# Side-chain edits in a minibinder against peptide deformylase

The starting design was an 83-residue helical minibinder set against bacterial peptide deformylase. Every structure and every effect on binding described here was computed, and none was measured.

Target sequence: MAEVVLPIAQDGEGILKLIAAKVSAKEFGSLWLRQLVQAMQMTMRYHHGVGIAAPQVYVSKRIIIVASRPNPRYPNAPEMSEIVMVNPEIITKSKESILGEEGCLSVVGTRGNVLRADKLVVEYYTVKGERRQQDFTGFPARIIQHEIDHLNGILFVSYL

Starting design: PEERRRRNKRVYEILKRVDPEAFAGFLLVPAAIIANGVGPLDTVIENLAEEMADDEEEKRELRRYLRRVLEKVLRELEEEERQ

Modelled complex:
Amino acid sequence: MAEVVLPIAQDGEGILKLIAAKVSAKEFGSLWLRQLVQAMQMTMRYHHGVGIAAPQVYVSKRIIIVASRPNPRYPNAPEMSEIVMVNPEIITKSKESILGEEGCLSVVGTRGNVLRADKLVVEYYTVKGERRQQDFTGFPARIIQHEIDHLNGILFVSYL
Amino acid sequence: PEERRRRNKRVYEILKRVDPEAFAGFLLVPAAIIANGVGPLDTVIENLAEEMADDEEEKRELRRYLRRVLEKVLRELEEEERQ
Repeated sequence: MAEVVLPIAQDGEGILKLIAAKVSAKEFGSLWLRQLVQAMQMTMRYHHGVGIAAPQVYVSKRIIIVASRPNPRYPNAPEMSEIVMVNPEIITKSKESILGEEGCLSVVGTRGNVLRADKLVVEYYTVKGERRQQDFTGFPARIIQHEIDHLNGILFVSYL
Repeated sequence: PEERRRRNKRVYEILKRVDPEAFAGFLLVPAAIIANGVGPLDTVIENLAEEMADDEEEKRELRRYLRRVLEKVLRELEEEERQ
């Protein structure tokens, strides 16, 4: 099967400034959604990303992938199972924040330190529409906050 | 994989021109599937129409729209690659 690696929207493009739309009932479980998620996964892996948001591949929908693991861009990233989150919402953030280095596939050549909440409770849905609620801490929590910002039209460089 | 990424960027650019008011992202993956030979045009069109439209009239209208847009993308890609 041919791999689908999508283009990545770059800083300055309008799609990255939009508030992404929720995935609707008709879209859960659809071939369209499954193929989009597969393409996002391939695109993220091709670029050695630890996360990606659908607006970065020109789809203004509330879909993110969280996939912390060691790689050339983040050699010390802790390993986790890859999670596809549809319509993610942060329910709770810790008051404690951690400063940490971030980069973005949409902002080539720039890295910087950003304050993020250390711990989160996140509600999200699977591709099939099954509700999940899960706690995250540390680097995975950082990734989730970064990717949800994309869904709200916010790039990490706005905090620098 | 780099050639496929360039092709898919070209697919997006064509889609954006054909449908400038909508974000071409809805059709990007379907068009890339066709352009990369993963699935035939008619199958992609039918799957989208069945998933996204509620009744036969809407399905018919959606199939016409999808064919127009996706065929144009394919024609422009083929023309560019033969030059």

Helix 1 of the binder lay along the target's N-terminal loop, with binder N8 hydrogen-bonded to the backbone of target V5, and also reached target Y46 and Y58. From helix 2, binder V29 rested against target L6, Q35 and L36. Target W32 was flanked by binder F26 and P30 from helix 2 and L48 and M52 from helix 3. Just past helix 3, binder D54 formed a salt bridge with target K26.

1. The first edit was R5I in helix 1, where arginine had lain against target V5 and Y46. The variant ranked far better than the start and became the best design so far. Isoleucine kept both contacts and added target P7. A branched hydrocarbon probably suited this largely nonpolar patch better than a long, charged side chain.

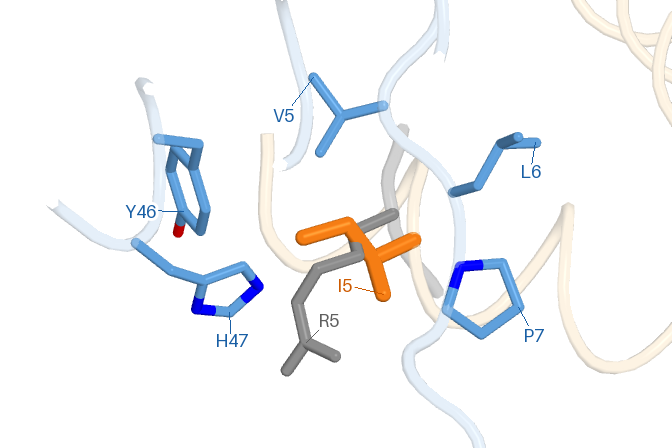
R5I beside target V5, P7 and Y46, with the old side chain gray, the new one orange and target residues blue. Throughout, dashed lines are the polar contacts of just the one model drawn; the text follows the consensus of the predictions, so the two can differ.

2. This step combined P1I and E51R. The proline had touched target Y46, while the helix 3 glutamate had contacted target S30 and L31 and hydrogen-bonded to the backbone of L31 and W32. Predicted affinity decreased sharply, and neither edit was kept. Isoleucine added target V5, but arginine retained only S30, and binder M52 lost target W32. The broken hydrogen bonds were a plausible cause, though the edits were not separated.

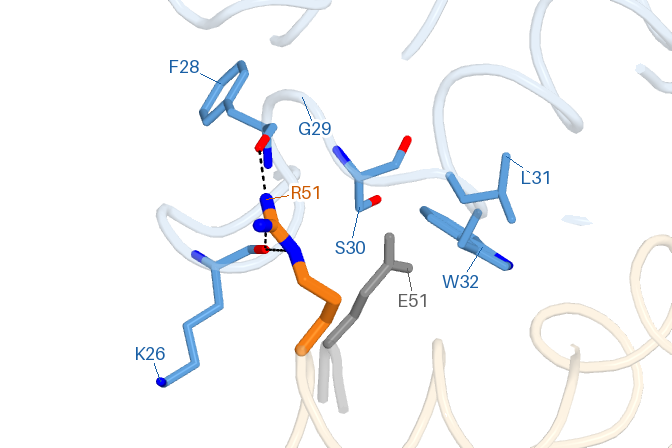
E51R near target S30, L31 and W32.

3. M52F replaced a helix 3 methionine that touched target W32 and made a backbone hydrogen bond to target K26. The variant was predicted to bind more tightly than the best design so far, and the edit was carried forward. Phenylalanine preserved both interactions and also lay against target K26 and E27, suggesting that its broad ring covered this surface more fully.

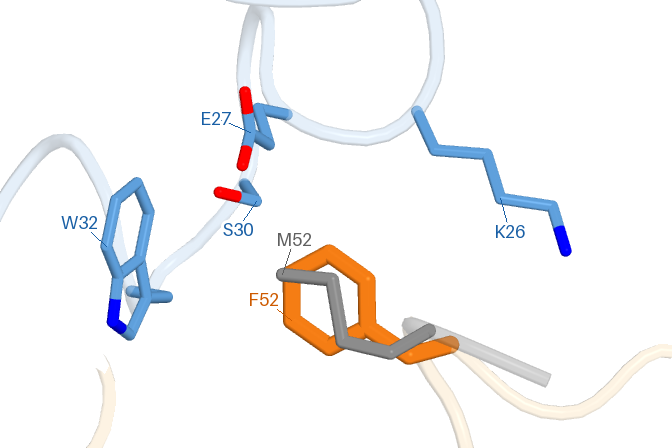
M52F with target K26, E27 and W32.

4. A35R in helix 2 was paired with K72R in helix 4; neither old residue had a steady target contact. The pair scored far below the best design so far and was dropped. The variant could not be placed reliably on the target, so no contacts explained the loss or singled out either edit.

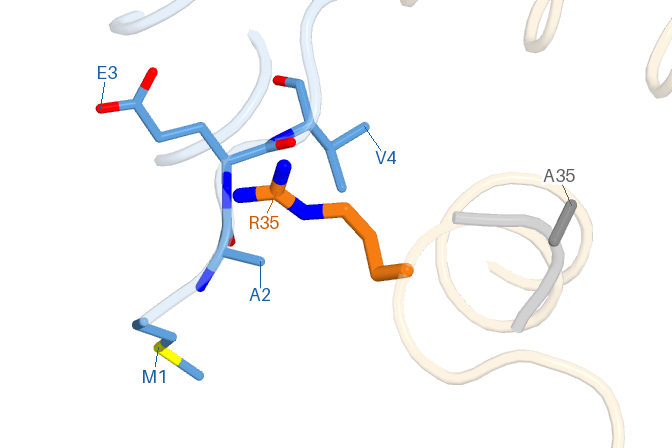
A35R near target M1, A2, E3 and V4, with the variant laid onto the earlier design's pose.

5. G25N gave a side chain to a helix 2 glycine that had only grazed target Y58 and V59. It ranked far worse, and glycine stayed. Asparagine brushed the same residues, plus target I15 and S60, without forming a firm contact. There may have been too little room for a polar side chain.

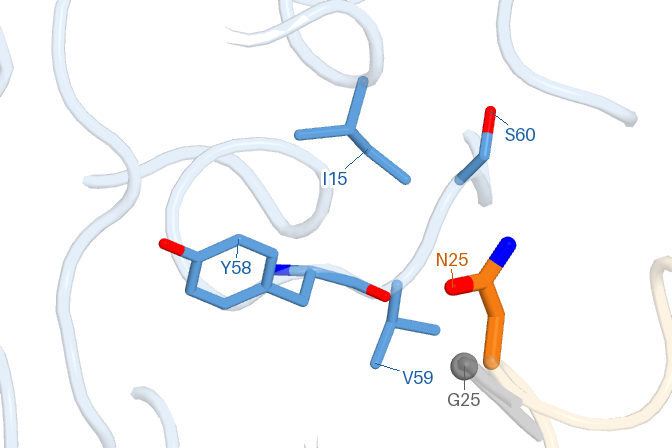
G25N beside target I15, Y58, V59 and S60.

6. E51D shortened the acidic residue that sat against target S30 and L31 and hydrogen-bonded to the backbone of L31 and W32. Predicted affinity was essentially unchanged, and glutamate was retained. Aspartate made the same contacts. Either carboxylate could apparently accept hydrogen bonds from the backbone amides exposed at the start of this target helix.

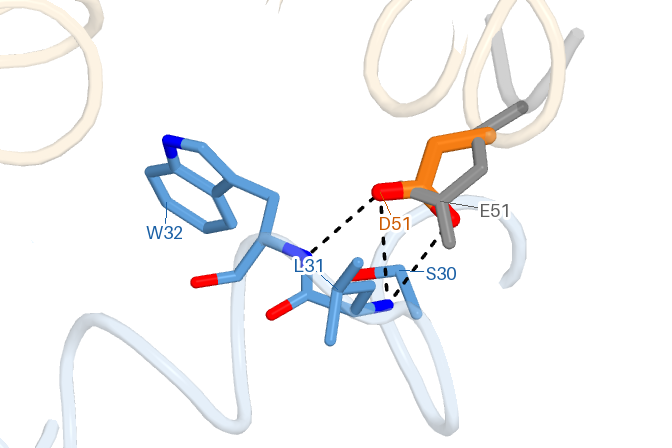
E51D with target S30, L31 and W32.

7. E51D was next combined with F52M, changing both the glutamate bonded to the target backbone and the ring lying against target K26, E27 and W32. This variant scored below the best design so far and was set aside. Aspartate again preserved its contacts, but methionine held only the backbone hydrogen bond to target K26. Since E51D alone had been neutral, the loss pointed to removal of the ring.

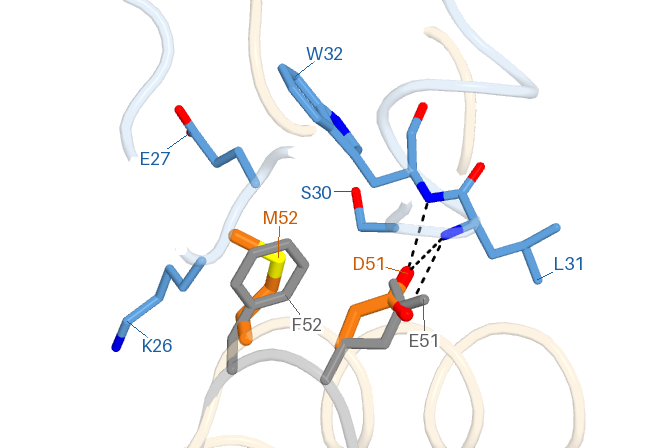
E51D and F52M among target K26, E27, S30, L31 and W32.

8. R4M in helix 1 and F23A in a loop replaced two residues with no lasting hold on the target. Predicted affinity increased, and both edits joined the best design so far. Methionine settled against target V4 and V5, alanine made no steady contact, and binder V38 lost target A2. The new nonpolar contact may have helped, but its share could not be separated from that of F23A.

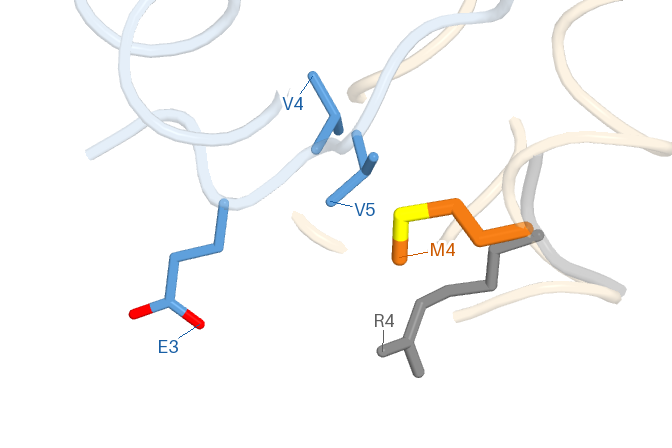
R4M alongside target E3, V4 and V5.

9. P1M changed the binder's first residue, which had rested on target Y46. The variant ranked about level with the best design so far and was not adopted. Methionine touched target V5 as well as Y46, as isoleucine had in step 2. An extra contact may have counted for little at a mobile chain end.

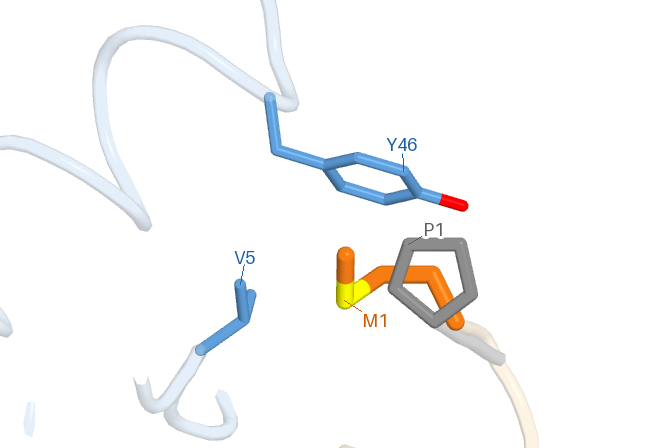
P1M near target V5 and Y46.

10. In helix 2, I33L altered a side chain that met target A2 and Q35. Predicted binding hardly moved, so isoleucine remained. Leucine kept both neighbors and also reached target V4. The two similarly sized hydrocarbons seemed interchangeable here.

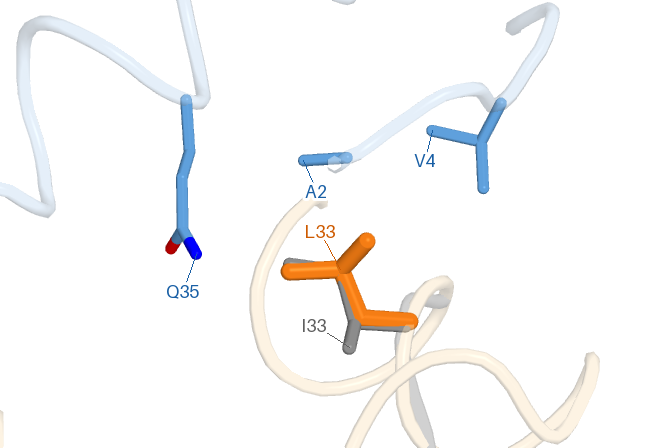
I33L with target A2, V4 and Q35.

11. Y12F removed the hydroxyl from a helix 1 tyrosine that leaned on target Y58. The two designs scored about the same, and tyrosine was kept. Phenylalanine maintained the contact, which suggested that the ring mattered more than its hydroxyl.

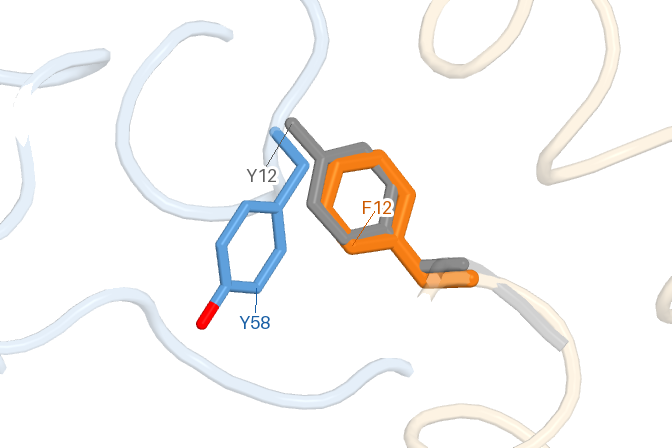
Y12F next to target Y58.

12. K9R and I33D were made together. The helix 1 lysine had touched target P7 and Y58 and hydrogen-bonded to the latter; the isoleucine had met target A2 and Q35. The variant was predicted to bind more weakly and was discarded. Arginine kept P7 and the hydrogen bond but no longer lay against Y58, while aspartate only skimmed target V4 and Q35. Either loss of packing could have contributed.

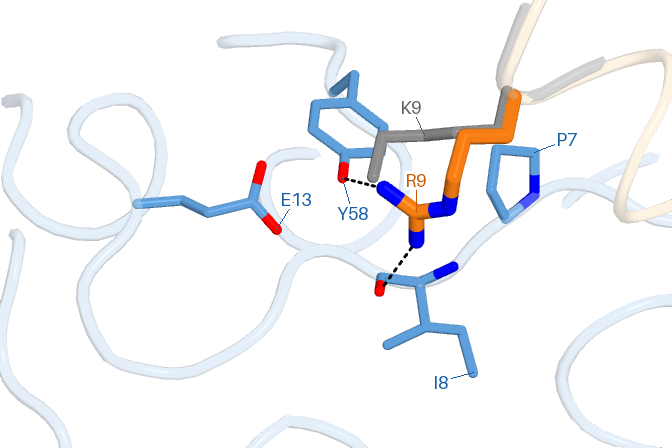
K9R near target P7, E13 and Y58.

13. V29F and I33N changed two helix 2 residues, the valine against target L6, Q35 and L36 and the isoleucine against target A2 and Q35. The result ranked far worse than the best design so far, which stood. Phenylalanine contacted target V4, Q35 and A39, asparagine made only glancing contacts, and binder L28 gained target Y58. The ring may have been too bulky for the valine's site, though the polar residue at 33 could also have hurt.

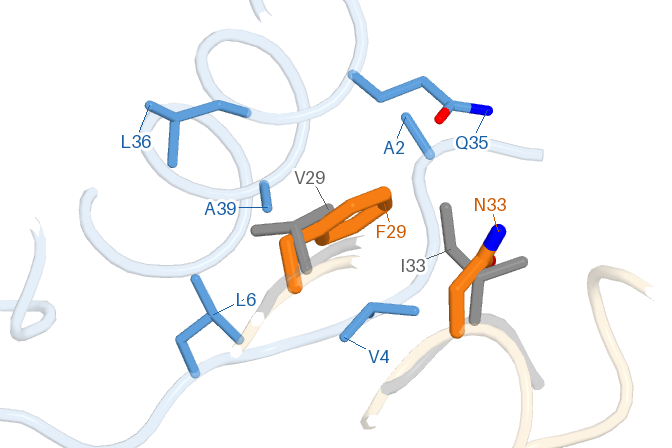
V29F and I33N among target V4, L6, Q35, L36 and A39.

14. N8F replaced the helix 1 asparagine that hydrogen-bonded to the backbone of target V5. Predicted affinity fell steeply, and asparagine stayed. Phenylalanine touched target V4, L6 and P7 but could not make that bond. Binder E2 also lost its hydrogen bond to target Y46, while binder V38 regained target A2. The added nonpolar contact apparently did not make up for the lost polar ones.

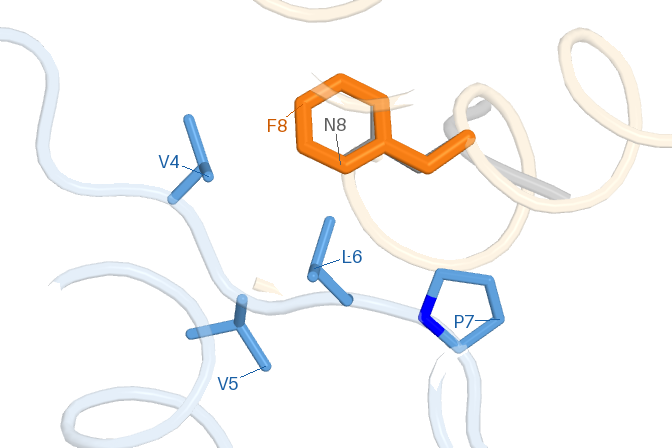
N8F beside target V4, V5, L6 and P7.

15. V29E and I33V were introduced where valine had contacted target L6, Q35 and L36, and isoleucine target A2 and Q35. The variant scored far below the best design so far and was not kept. Its position on the target was too uncertain to assign contacts. A charge beside two target leucines would probably be costly, but this step did not isolate that effect.

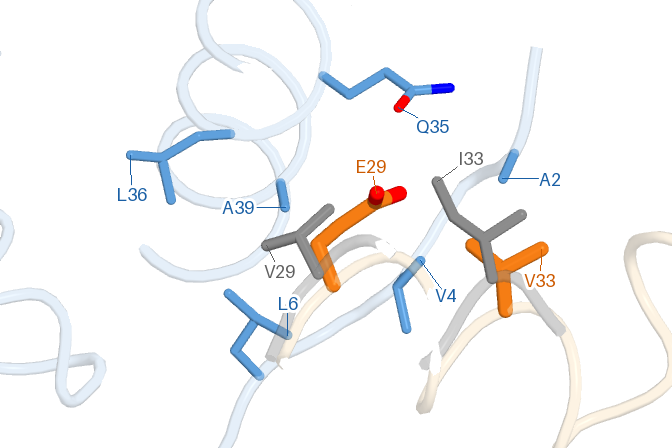
V29E and I33V with target A2, L6, Q35 and L36.

16. M4V shortened the binder methionine that lay against target V4 and V5. The ranking was about the same, and methionine was retained. The binder's new valine touched target E3 instead, so the methionine's particular contacts did not appear essential.

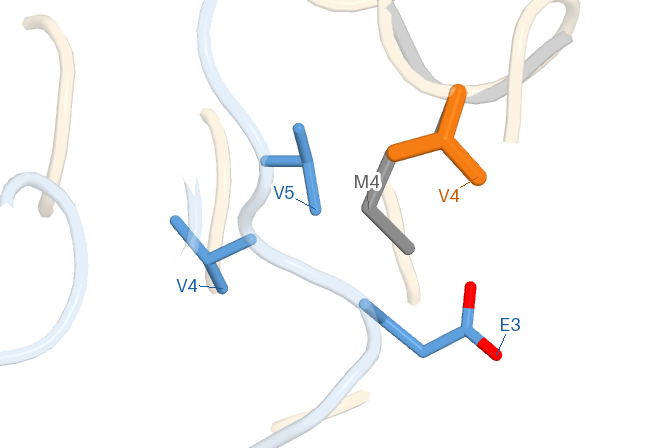
M4V near target E3, V4 and V5.

17. M4Q was paired with A32V in helix 2; the methionine had touched target V4 and V5, and the alanine target V4. Predicted affinity showed no clear change, and neither edit was carried forward. Glutamine hydrogen-bonded to the backbone of target E3 and V5, and the new valine added target L6. Target A2 gained binder V38 but lost binder I33. The edits may each have been neutral or may have offset one another.

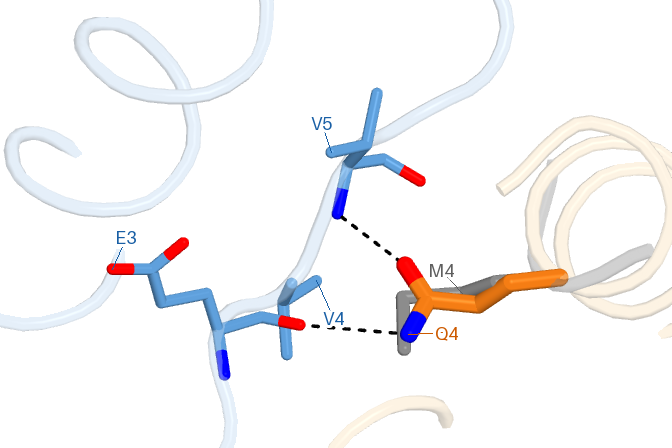
M4Q alongside target E3, V4 and V5.

The best design overall came from step 8 and carried R4M, R5I, F23A and M52F. It ranked far better than the start, and its interface was predicted with confidence.

Final design: PEEMIRRNKRVYEILKRVDPEAAAGFLLVPAAIIANGVGPLDTVIENLAEEFADDEEEKRELRRYLRRVLEKVLRELEEEERQ

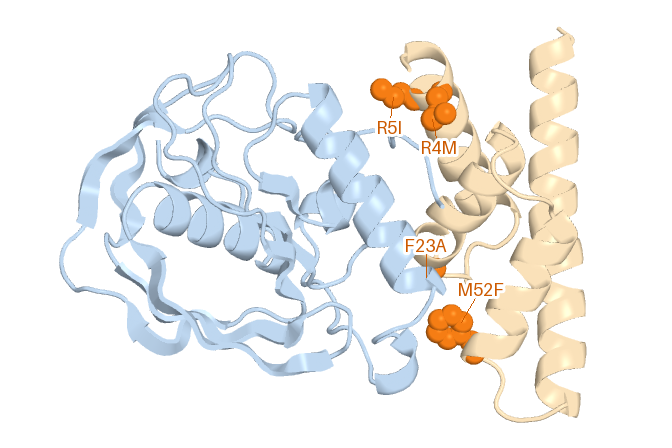
The final complex, with the target pale blue, the binder pale orange and side chains that differ from the start as orange spheres.

Taken together, the predictions favored a binder that covered two areas of the target: the N-terminal loop with nearby Y46, and the surface around W32. At the first, they favored isoleucine over arginine at binder position 5, with asparagine at 8 to hydrogen-bond to the target backbone. At the second, they favored phenylalanine over methionine at binder position 52, with either acidic residue at 51 facing the backbone of target L31 and W32. Between these areas, the better-ranked designs had valine at binder position 29 and isoleucine or leucine at 33, though the evidence against alternatives came from paired edits. Binder positions 1 and 4 were more tolerant, and either tyrosine or phenylalanine served at 12.

The predictions disfavored a ring at binder position 8 and asparagine in place of glycine at 25. Less certainly, they argued against arginine at 51, bulk or charge at 29, and polar side chains at 33. Extra contacts alone did not ensure a better rank; the favored single edits added nonpolar contact while leaving the existing hydrogen bonds intact.